# Editing a nanobody against a MafI family immunity protein

The target is a MafI family immunity protein.

Target sequence: MYISEVKAELLRLLADSPIASPDVIELVREFVHVGEEGLAFDTLCSSIHEDDLPISRSFYERLVAIAPEVGMEESLDGLEELVREH

Starting nanobody: QVQLVESGGGLVQPGGSLRLSCAASGFTVSSKFMYWVRQAPGKGPEWLSHMSGKRGRTKYTDSVKGRFTISRDNAKNTLYLQMNSLKPDDTAVYYCVALDTSPSGAEYWGQGTQVTVSS

Structure prediction before any mutation:
Amino acid sequence: MYISEVKAELLRLLADSPIASPDVIELVREFVHVGEEGLAFDTLCSSIHEDDLPISRSFYERLVAIAPEVGMEESLDGLEELVREH
Amino acid sequence: QVQLVESGGGLVQPGGSLRLSCAASGFTVSSKFMYWVRQAPGKGPEWLSHMSGKRGRTKYTDSVKGRFTISRDNAKNTLYLQMNSLKPDDTAVYYCVALDTSPSGAEYWGQGTQVTVSS
């Protein structure tokens, strides 16, 4: 996957996420812009996990798919437990 | 009121070590995402390290991975950055940043502490 595709998917994941904090949203966007895709992904996943935000199976599978592209498989820890089928 | 006060900067020779401290008040360091950020003259800010809130997970950029370690002491309400194998390129003002993840949350910055790596 090209880096431009990784950046676009991170921004789409952010937009599709249950995250509501404007400052988290803007920081993740900034990390993508400056080429810190790993920090972007970790911040996104940690925000979901720390606040126990529910996510769909398809959203979780998108996180799993991009995690190796940004070298951040460990950011997925605990997120599968938040998957809701509705 | 949220405050972050960095300390521990100074002049050090290449290969040396420093430990930066960020004393927090007005919140518990484990309740917010914590970052170390540096800004060198003529460059934009560089976000170096993250520690998540409740779980304390850590992440580093490649430029500092293996050389820098973020940690915290919840009893002292203090975040740390242990910096080893320092290089001239590490010369910068180092900032502690706290991020509140709530919908009404904000981003808080300390005053910064100068680190100079020079022979």
């Amino acid at each position: 996957m090209y880096i431009s595709e990784v950046k676009a998917e991170l921004l789409r994941l952010l937009a599709d996420s249950p995250i509501a904090s404007p400052d988290v949203i803007e920081l993740v966007r900034e990390f993508v812009h400056v080429g810190e895709e790993g920090l972007a992904f970790d911040t996104l996943c940690s925000s979901i996990h720390e606040d126990d935000l529910p996510i769909s199976r398809s959203f979780y599978e998108r996180l799993v798919a991009i995690a190796p592209e940004v070298g951040m498989e460990e950011s997925l820890d605990g997120l599968e437990e938040l998957v809701r089928e509705h | 009121q949220v405050q972050l006060v960095e300390s521990g900067g100074g002049l050090v020779q290449p290969g040396g070590s420093l430990r930066l401290s960020c004393a927090a008040s007005g919140f518990t360091v484990s309740s917010k995402f914590m970052y170390w950020v540096r800004q060198a003259p003529g460059k934009g800010p560089e976000w170096l390290s993250h520690m998540s809130g409740k779980r304390g997970r850590t992440k580093y950029t490649d430029s500092v991975k293996g050389r820098f370690t973020i940690s915290r002491d919840n009893a002292k309400n203090t975040l740390y950055l242990q910096m080893n194998s320092l290089k001239p390129d590490d010369t910068a003002v180092y900032y502690c940043v706290a991020l509140d993840t709530s919908p009404s949350g904000a981003e808080y910055w300390g005053q910064g502490t100068q680190v100079t790596v020079s022979s």

Every structure and binding outcome we discuss is computed, and none is measured.

## Trial 1: F33Y

We begin in the nanobody's CDR1 with F33Y, which ranks worse than the starting design. F33 rests against target S46, S47 and E50. Tyrosine adds only a hydroxyl, yet the variant cannot be placed reliably on the target. Perhaps the ring's tip has little room, but we have no trustworthy contacts to check. The starting design remains the current lead.

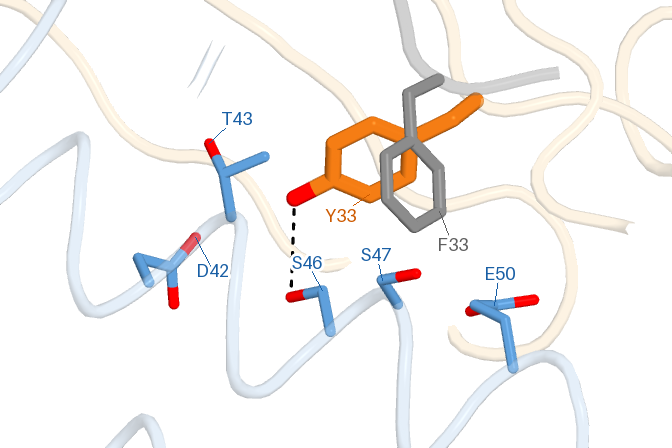
F33Y near target S46, S47 and E50, with the old side chain gray, the new one orange and target residues blue. The close-ups each come from a single predicted structure, whose polar contacts are dashed; only those that persist from model to model count as bonds in the text.

## Trial 2: R57K

With R57K, in CDR2, predicted binding is essentially unchanged. The arginine hydrogen-bonds to target S46 and the backbone of S75 and D77. Lysine keeps the charge but only the D77 bond, and binder T61 leaves target E36. The lost contacts seem to matter little. We keep the current lead.

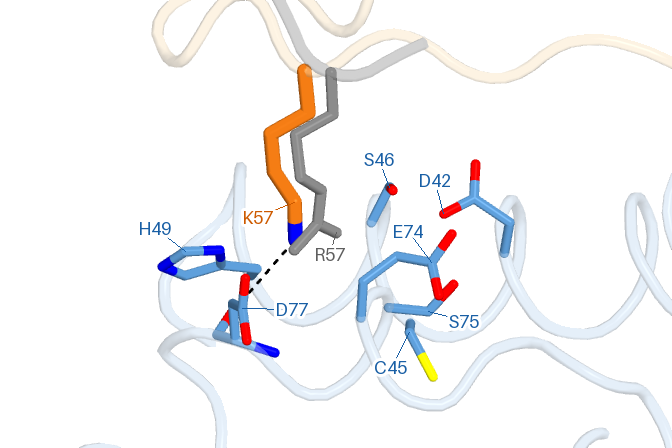
R57K with target S46, S75 and D77.

## Trial 3: Y35H+K54M

Pairing CDR1 and CDR2 edits, Y35H+K54M ranks far worse. Binder Y35 lies against target L27 and F31 and hydrogen-bonds to T43, while binder K54 holds target E50 through packing and backbone hydrogen bonds. Histidine is shorter and less hydrophobic than tyrosine, and methionine removes a positive charge beside an acid. Either could hurt, and the modelled complex is too uncertain to tell us more.

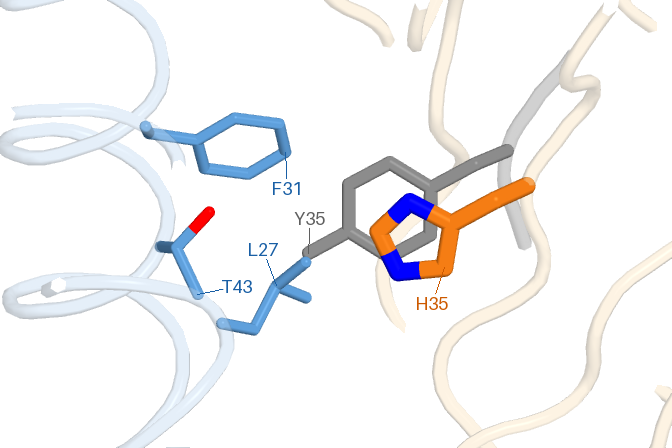
Y35H beside target L27, F31 and T43.

## Trial 4: R55E

Now R55E reverses a charge in CDR2, and the design ranks about the same. Glutamate still leans on target H49 but gives up the hydrogen bonds to H49 and E50, and binder R57 loses its bond to target S75. Apparently this position does not need a positive charge. The current lead stands.

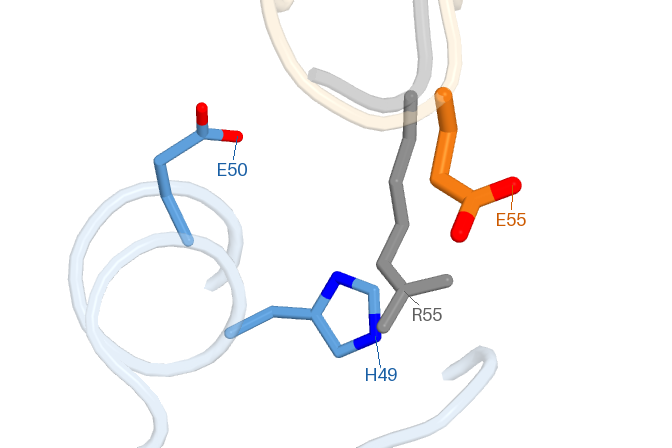
R55E beside target H49 and E50.

## Trial 5: G53E+S102V

G53E+S102V is predicted to bind much more weakly. Binder G53, in CDR2, only grazes target E50, while binder S102, in CDR3, hydrogen-bonds through its backbone to target S21. The variant finds no dependable binding orientation. Placing a glutamate beside another is a plausible cause, but this trial cannot separate that from the branched valine's effect on its loop.

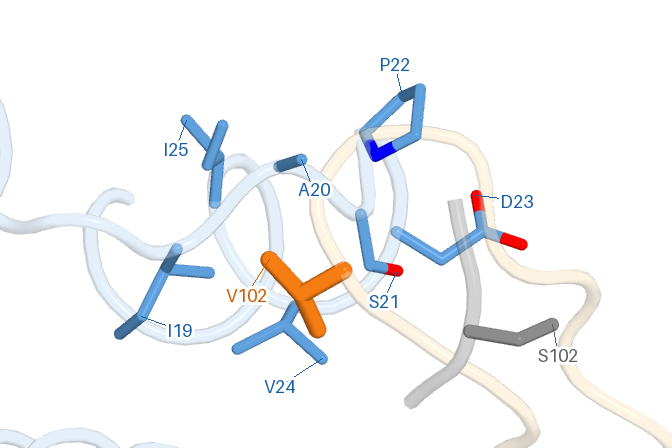
S102V overlaid on the earlier design's pose, near target A20, S21 and P22.

## Trial 6: E107R

E107R reverses a charge in CDR3, and the modelled interface improves. The glutamate offers a backbone hydrogen bond to target D23. Arginine instead lies along target L27 and forms a salt bridge with E30. Its long hydrocarbon stem suits the leucine, and removing an acid from these acidic surroundings probably helps too. This variant becomes the current lead.

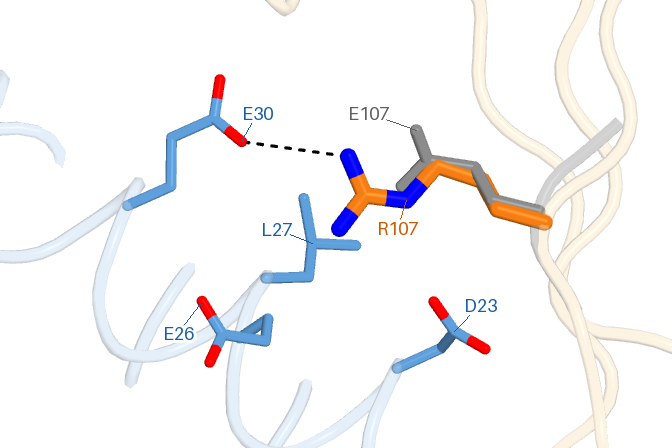
E107R with target D23, E26, L27 and E30.

## Trial 7: S52R+R55W

Back in CDR2, S52R+R55W ranks worse. Binder S52 hardly reaches target S46, whereas arginine hydrogen-bonds to it and forms a salt bridge with target D42. Tryptophan at binder position 55 stays on target H49 but loses the bond to its backbone and the salt bridge with target D52.

Elsewhere, binder R107 gains a backbone bond to target D23, and binder T61 leaves target E36. These mixed changes do not clearly explain the decline.

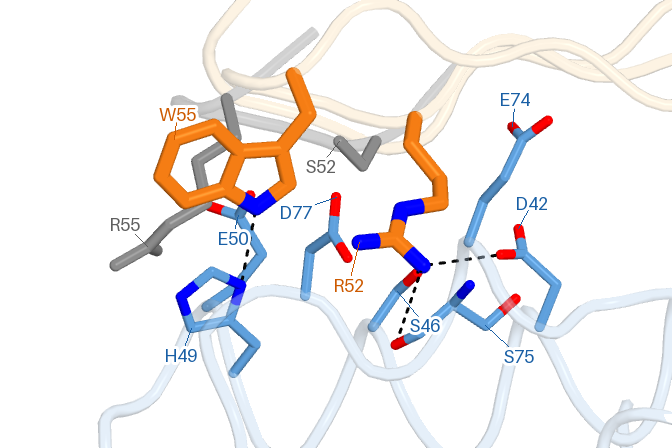
S52R+R55W among target D42, S46, H49 and E50.

## Trial 8: G105W

G105W puts a large ring into CDR3 and is predicted to bind more weakly. The glycine just brushes target D23. Tryptophan spreads over target S21, V24, S47, E50 and D51, hydrogen-bonding to D51.

But notice the neighbours. Binder L99 shifts from target D23 to L27, binder T101 meets target E50, binder K54 loses a backbone bond to that glutamate, and binder T61 leaves target E36. Accommodating the ring may cost more than its contacts return.

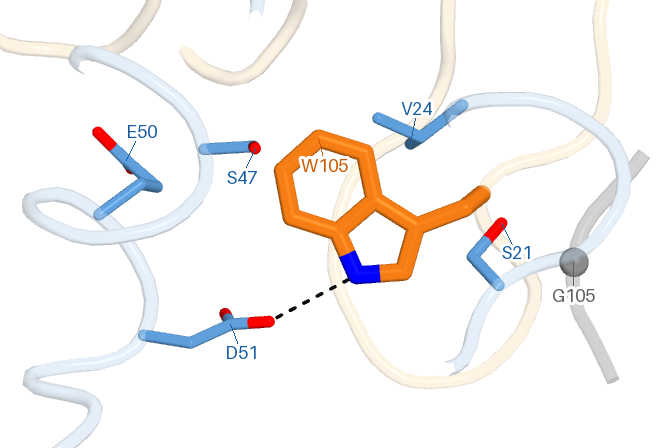
G105W with target S21, V24, S47, E50 and D51.

## Trial 9: R57H+G105R

With R57H+G105R, the modelled interface deteriorates. In the current lead, R57 touches target S75 and hydrogen-bonds to the backbone of E74 and D77; histidine merely rests against D77. Arginine at binder position 105 engages target D23 as faintly as glycine does. Meanwhile binder S102, P103 and R107 lose their respective contacts with target S21, A20 and L27. That suggests a disturbed CDR3, although neither edit is tested alone.

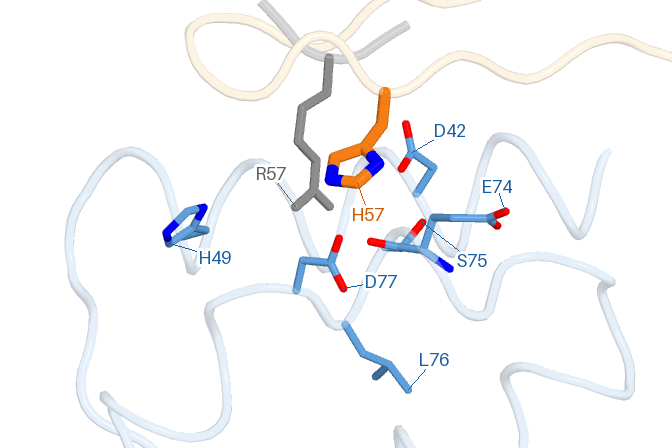
R57H near target E74, S75 and D77.

## Trial 10: K54R+R55T

K54R+R55T leaves the ranking about where it is. Arginine at binder position 54 preserves the lysine's hold on target E50 and D52 and adds a bond to the backbone of H49. Threonine at 55 trades target H49 and D52 for packing and hydrogen bonds with E50, which binder S52 now also bonds to. The exchange looks roughly even, and we carry neither edit forward.

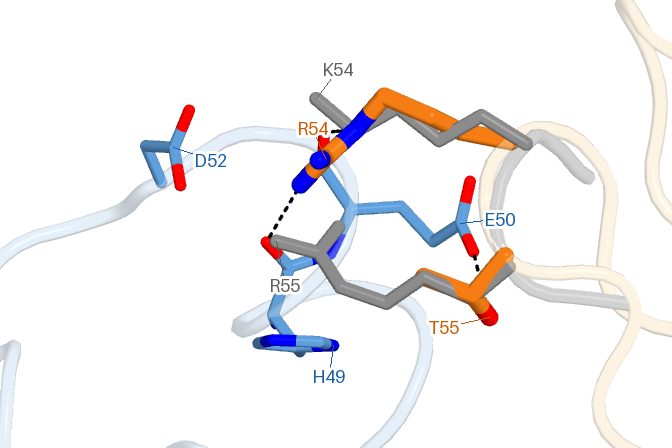
K54R+R55T beside target H49, E50 and D52.

## Trial 11: R55K+L99V

The conservative pair R55K+L99V is predicted to bind about as tightly as the current lead. Lysine stays against target H49 without the arginine's hydrogen bonds or its salt bridge to D52. In CDR3, the shorter valine reaches target D23 but no longer V24. Binder D100 and R107 gain backbone bonds to target S21 and D23, possibly compensating, though R107 leaves target L27. The current lead is unchanged.

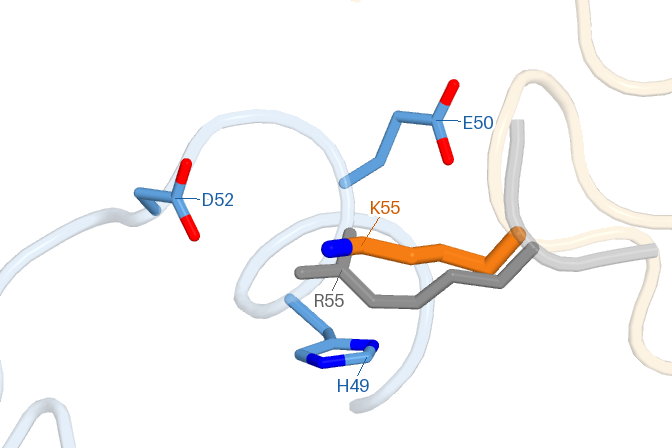
R55K with target H49, E50 and D52.

## Trial 12: H50K+R107M

H50K+R107M is predicted to bind more tightly. Binder H50, in CDR2, hydrogen-bonds to target D42. The longer, positively charged lysine makes that a salt bridge, lies against target T43 and hydrogen-bonds to S46.

Methionine at binder position 107 keeps the contact with target L27, gives up the E30 salt bridge and gains a backbone bond to D23, while binder S102 loses its bond to target S21. Lysine is an appealing explanation, but the gain belongs to the pair. Both edits enter the current lead.

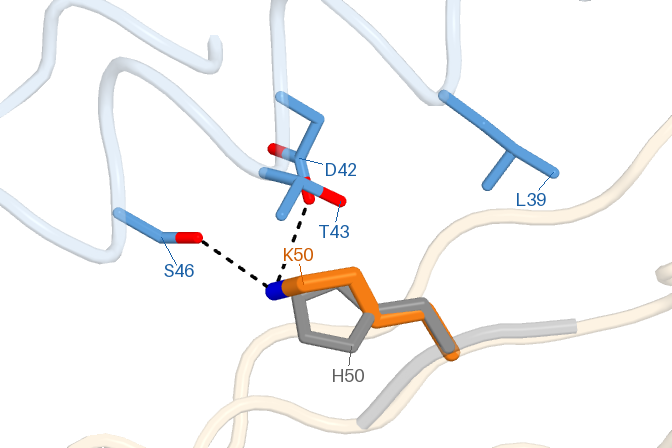
H50K among target L39, D42, T43 and S46.

## Trial 13: P103F

P103F, in CDR3, ranks worse. Proline sits against target A20, whereas the larger phenylalanine only skims A20, S21 and P22. This target loop seems to offer no pocket for an aromatic ring, and proline's rigidity may also help shape the binder's loop.

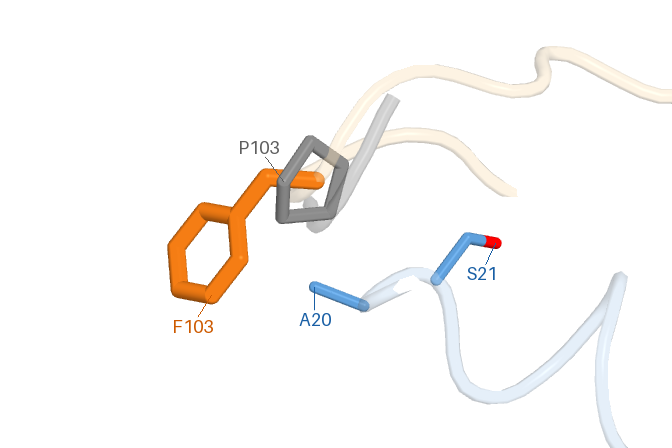
P103F beside target A20 and S21.

## Trial 14: A106G

A106G removes a methyl group from CDR3, and the design ranks better. Alanine scarcely meets target D23, but glycine hydrogen-bonds to it through the backbone. Binder M107 switches from bonding with D23 to packing against it, and binder D100 gains a backbone bond to target S21, although binder T61 leaves target E36. Glycine's flexibility plausibly lets the loop settle closer. We add A106G to the current lead.

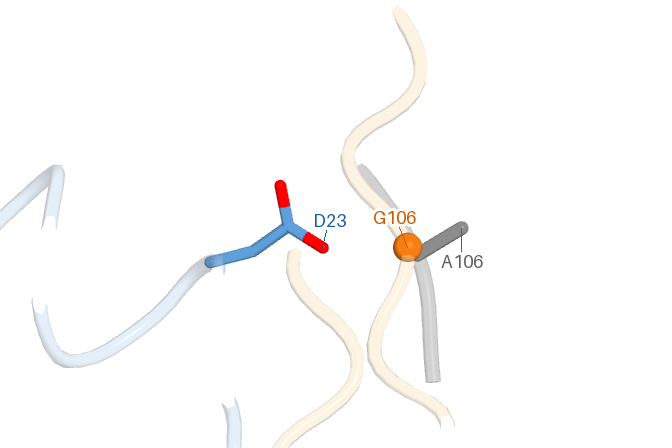
A106G beside target D23.

## Trial 15: Y35S

Returning to CDR1 with Y35S, we see the modelled interface deteriorate sharply. Serine keeps a hydroxyl but makes no lasting contact, losing both the packing against target L27 and F31 and the bond to T43. The backbone bonds from binder D100 and G106 also disappear. New salt bridges, from binder K54 to target D52 and binder R57 to target D42, do not make up the loss. Tyrosine's ring appears both to cover the hydrophobic patch and to position its hydroxyl.

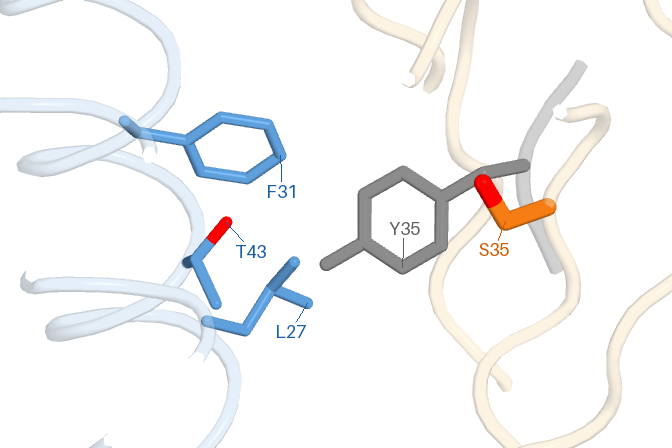
Y35S with target L27, F31 and T43.

## Trial 16: R57A

R57A trims a CDR2 side chain and is predicted to bind more tightly. In the current lead, the arginine hydrogen-bonds only to the backbone of target D77. Alanine has no consistent partner, while binder T101 gains contact with target S47. The contacts do not readily explain the gain; perhaps holding a long, flexible side chain in place costs more than that bond returns. R57A joins the current lead.

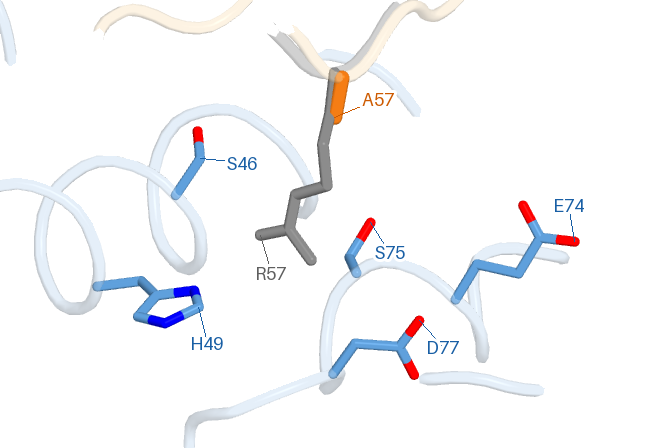
R57A near target E74, S75 and D77.

## Trial 17: K50H+S52D

K50H+S52D ranks far worse. Restoring histidine reduces the lysine's contacts with target D42, T43 and S46 to a hydrogen bond with D42. Binder position 52, previously without a stable partner, now bonds to target S46 but brings negative charge toward an acidic surface.

Binder K54 gains a salt bridge to target D52, binder R55 shifts a bond from target H49 to S46, and binder D100 and G106 lose their backbone bonds. Poorer charge matching is a likely cause, though we cannot divide it between the edits.

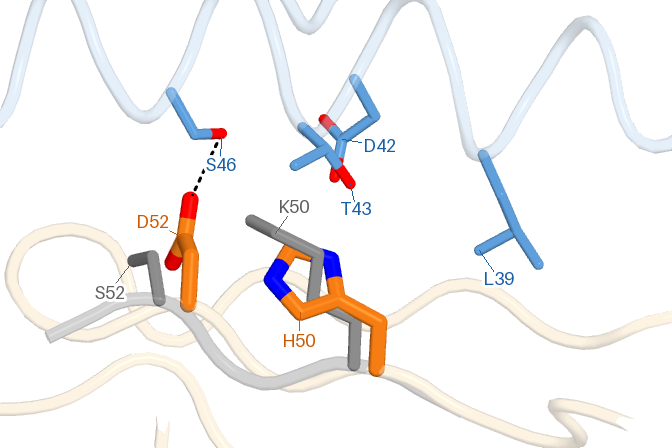
K50H+S52D among target L39, D42, T43 and S46.

## Trial 18: G53E

On its own, G53E is predicted to bind far more weakly. Where glycine leaves space, glutamate presses against target E50, putting its charge near both E50 and D51. Binder S52 and R55 gain contacts with target E50, while binder T101 loses target S47. Repulsion is the natural inference, and it could also account for trial 5, though the effect of S102V remains unknown.

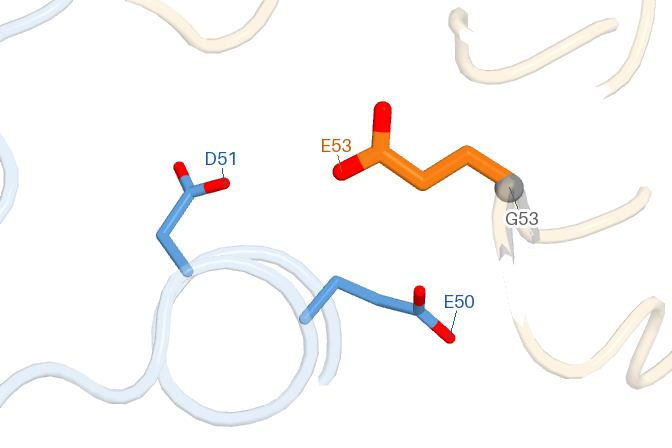
G53E beside target E50 and D51.

## The resulting design: H50K+R57A+A106G+E107M

The best design overall comes from trial 16. It ranks far better than the starting nanobody, and its interface is predicted with confidence.

Final sequence: QVQLVESGGGLVQPGGSLRLSCAASGFTVSSKFMYWVRQAPGKGPEWLSKMSGKRGATKYTDSVKGRFTISRDNAKNTLYLQMNSLKPDDTAVYYCVALDTSPSGGMYWGQGTQVTVSS

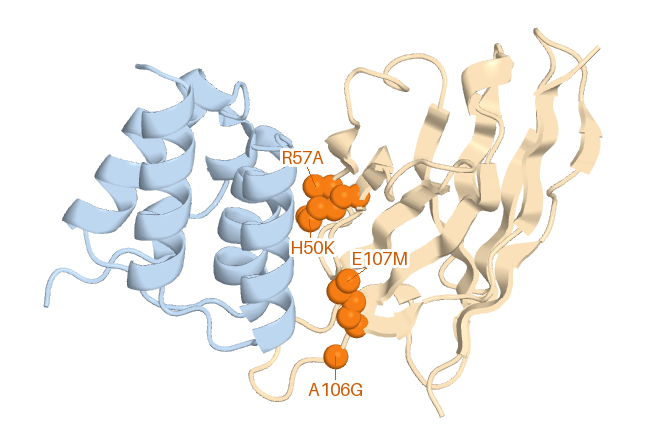
The whole final complex, with the target pale blue, the binder pale orange and side chains that differ from the start as orange spheres.

## What this target wants from a binder

The predictions favor aromatic side chains against the target's helices. Binder Y35 and the unedited framework W47 cover target L27 and F31, with Y35 also bonding to T43, while binder F33 lies over target S46, S47 and E50. Shrinking Y35 to serine or adding a hydroxyl to F33 is disfavored.

In CDR2, they favor well-placed positive charge: lysine at binder position 50 joins K59 at target D42, although its benefit is never isolated. Binder position 54 appears to accept lysine or arginine beside target E50, position 55 tolerates several substitutions, and position 57 gains from being small.

In CDR3, they favor a close backbone fit to target S21 and D23, with binder P103, glycines at 105 and 106, and methionine or arginine in place of glutamate at 107. Binder L99 and T101 supply packing against target V24.

Finally, the predictions argue against glutamate at binder position 53, facing target E50 and D51, and against bulky residues at binder positions 103 and 105, even when the extra bulk makes new contacts.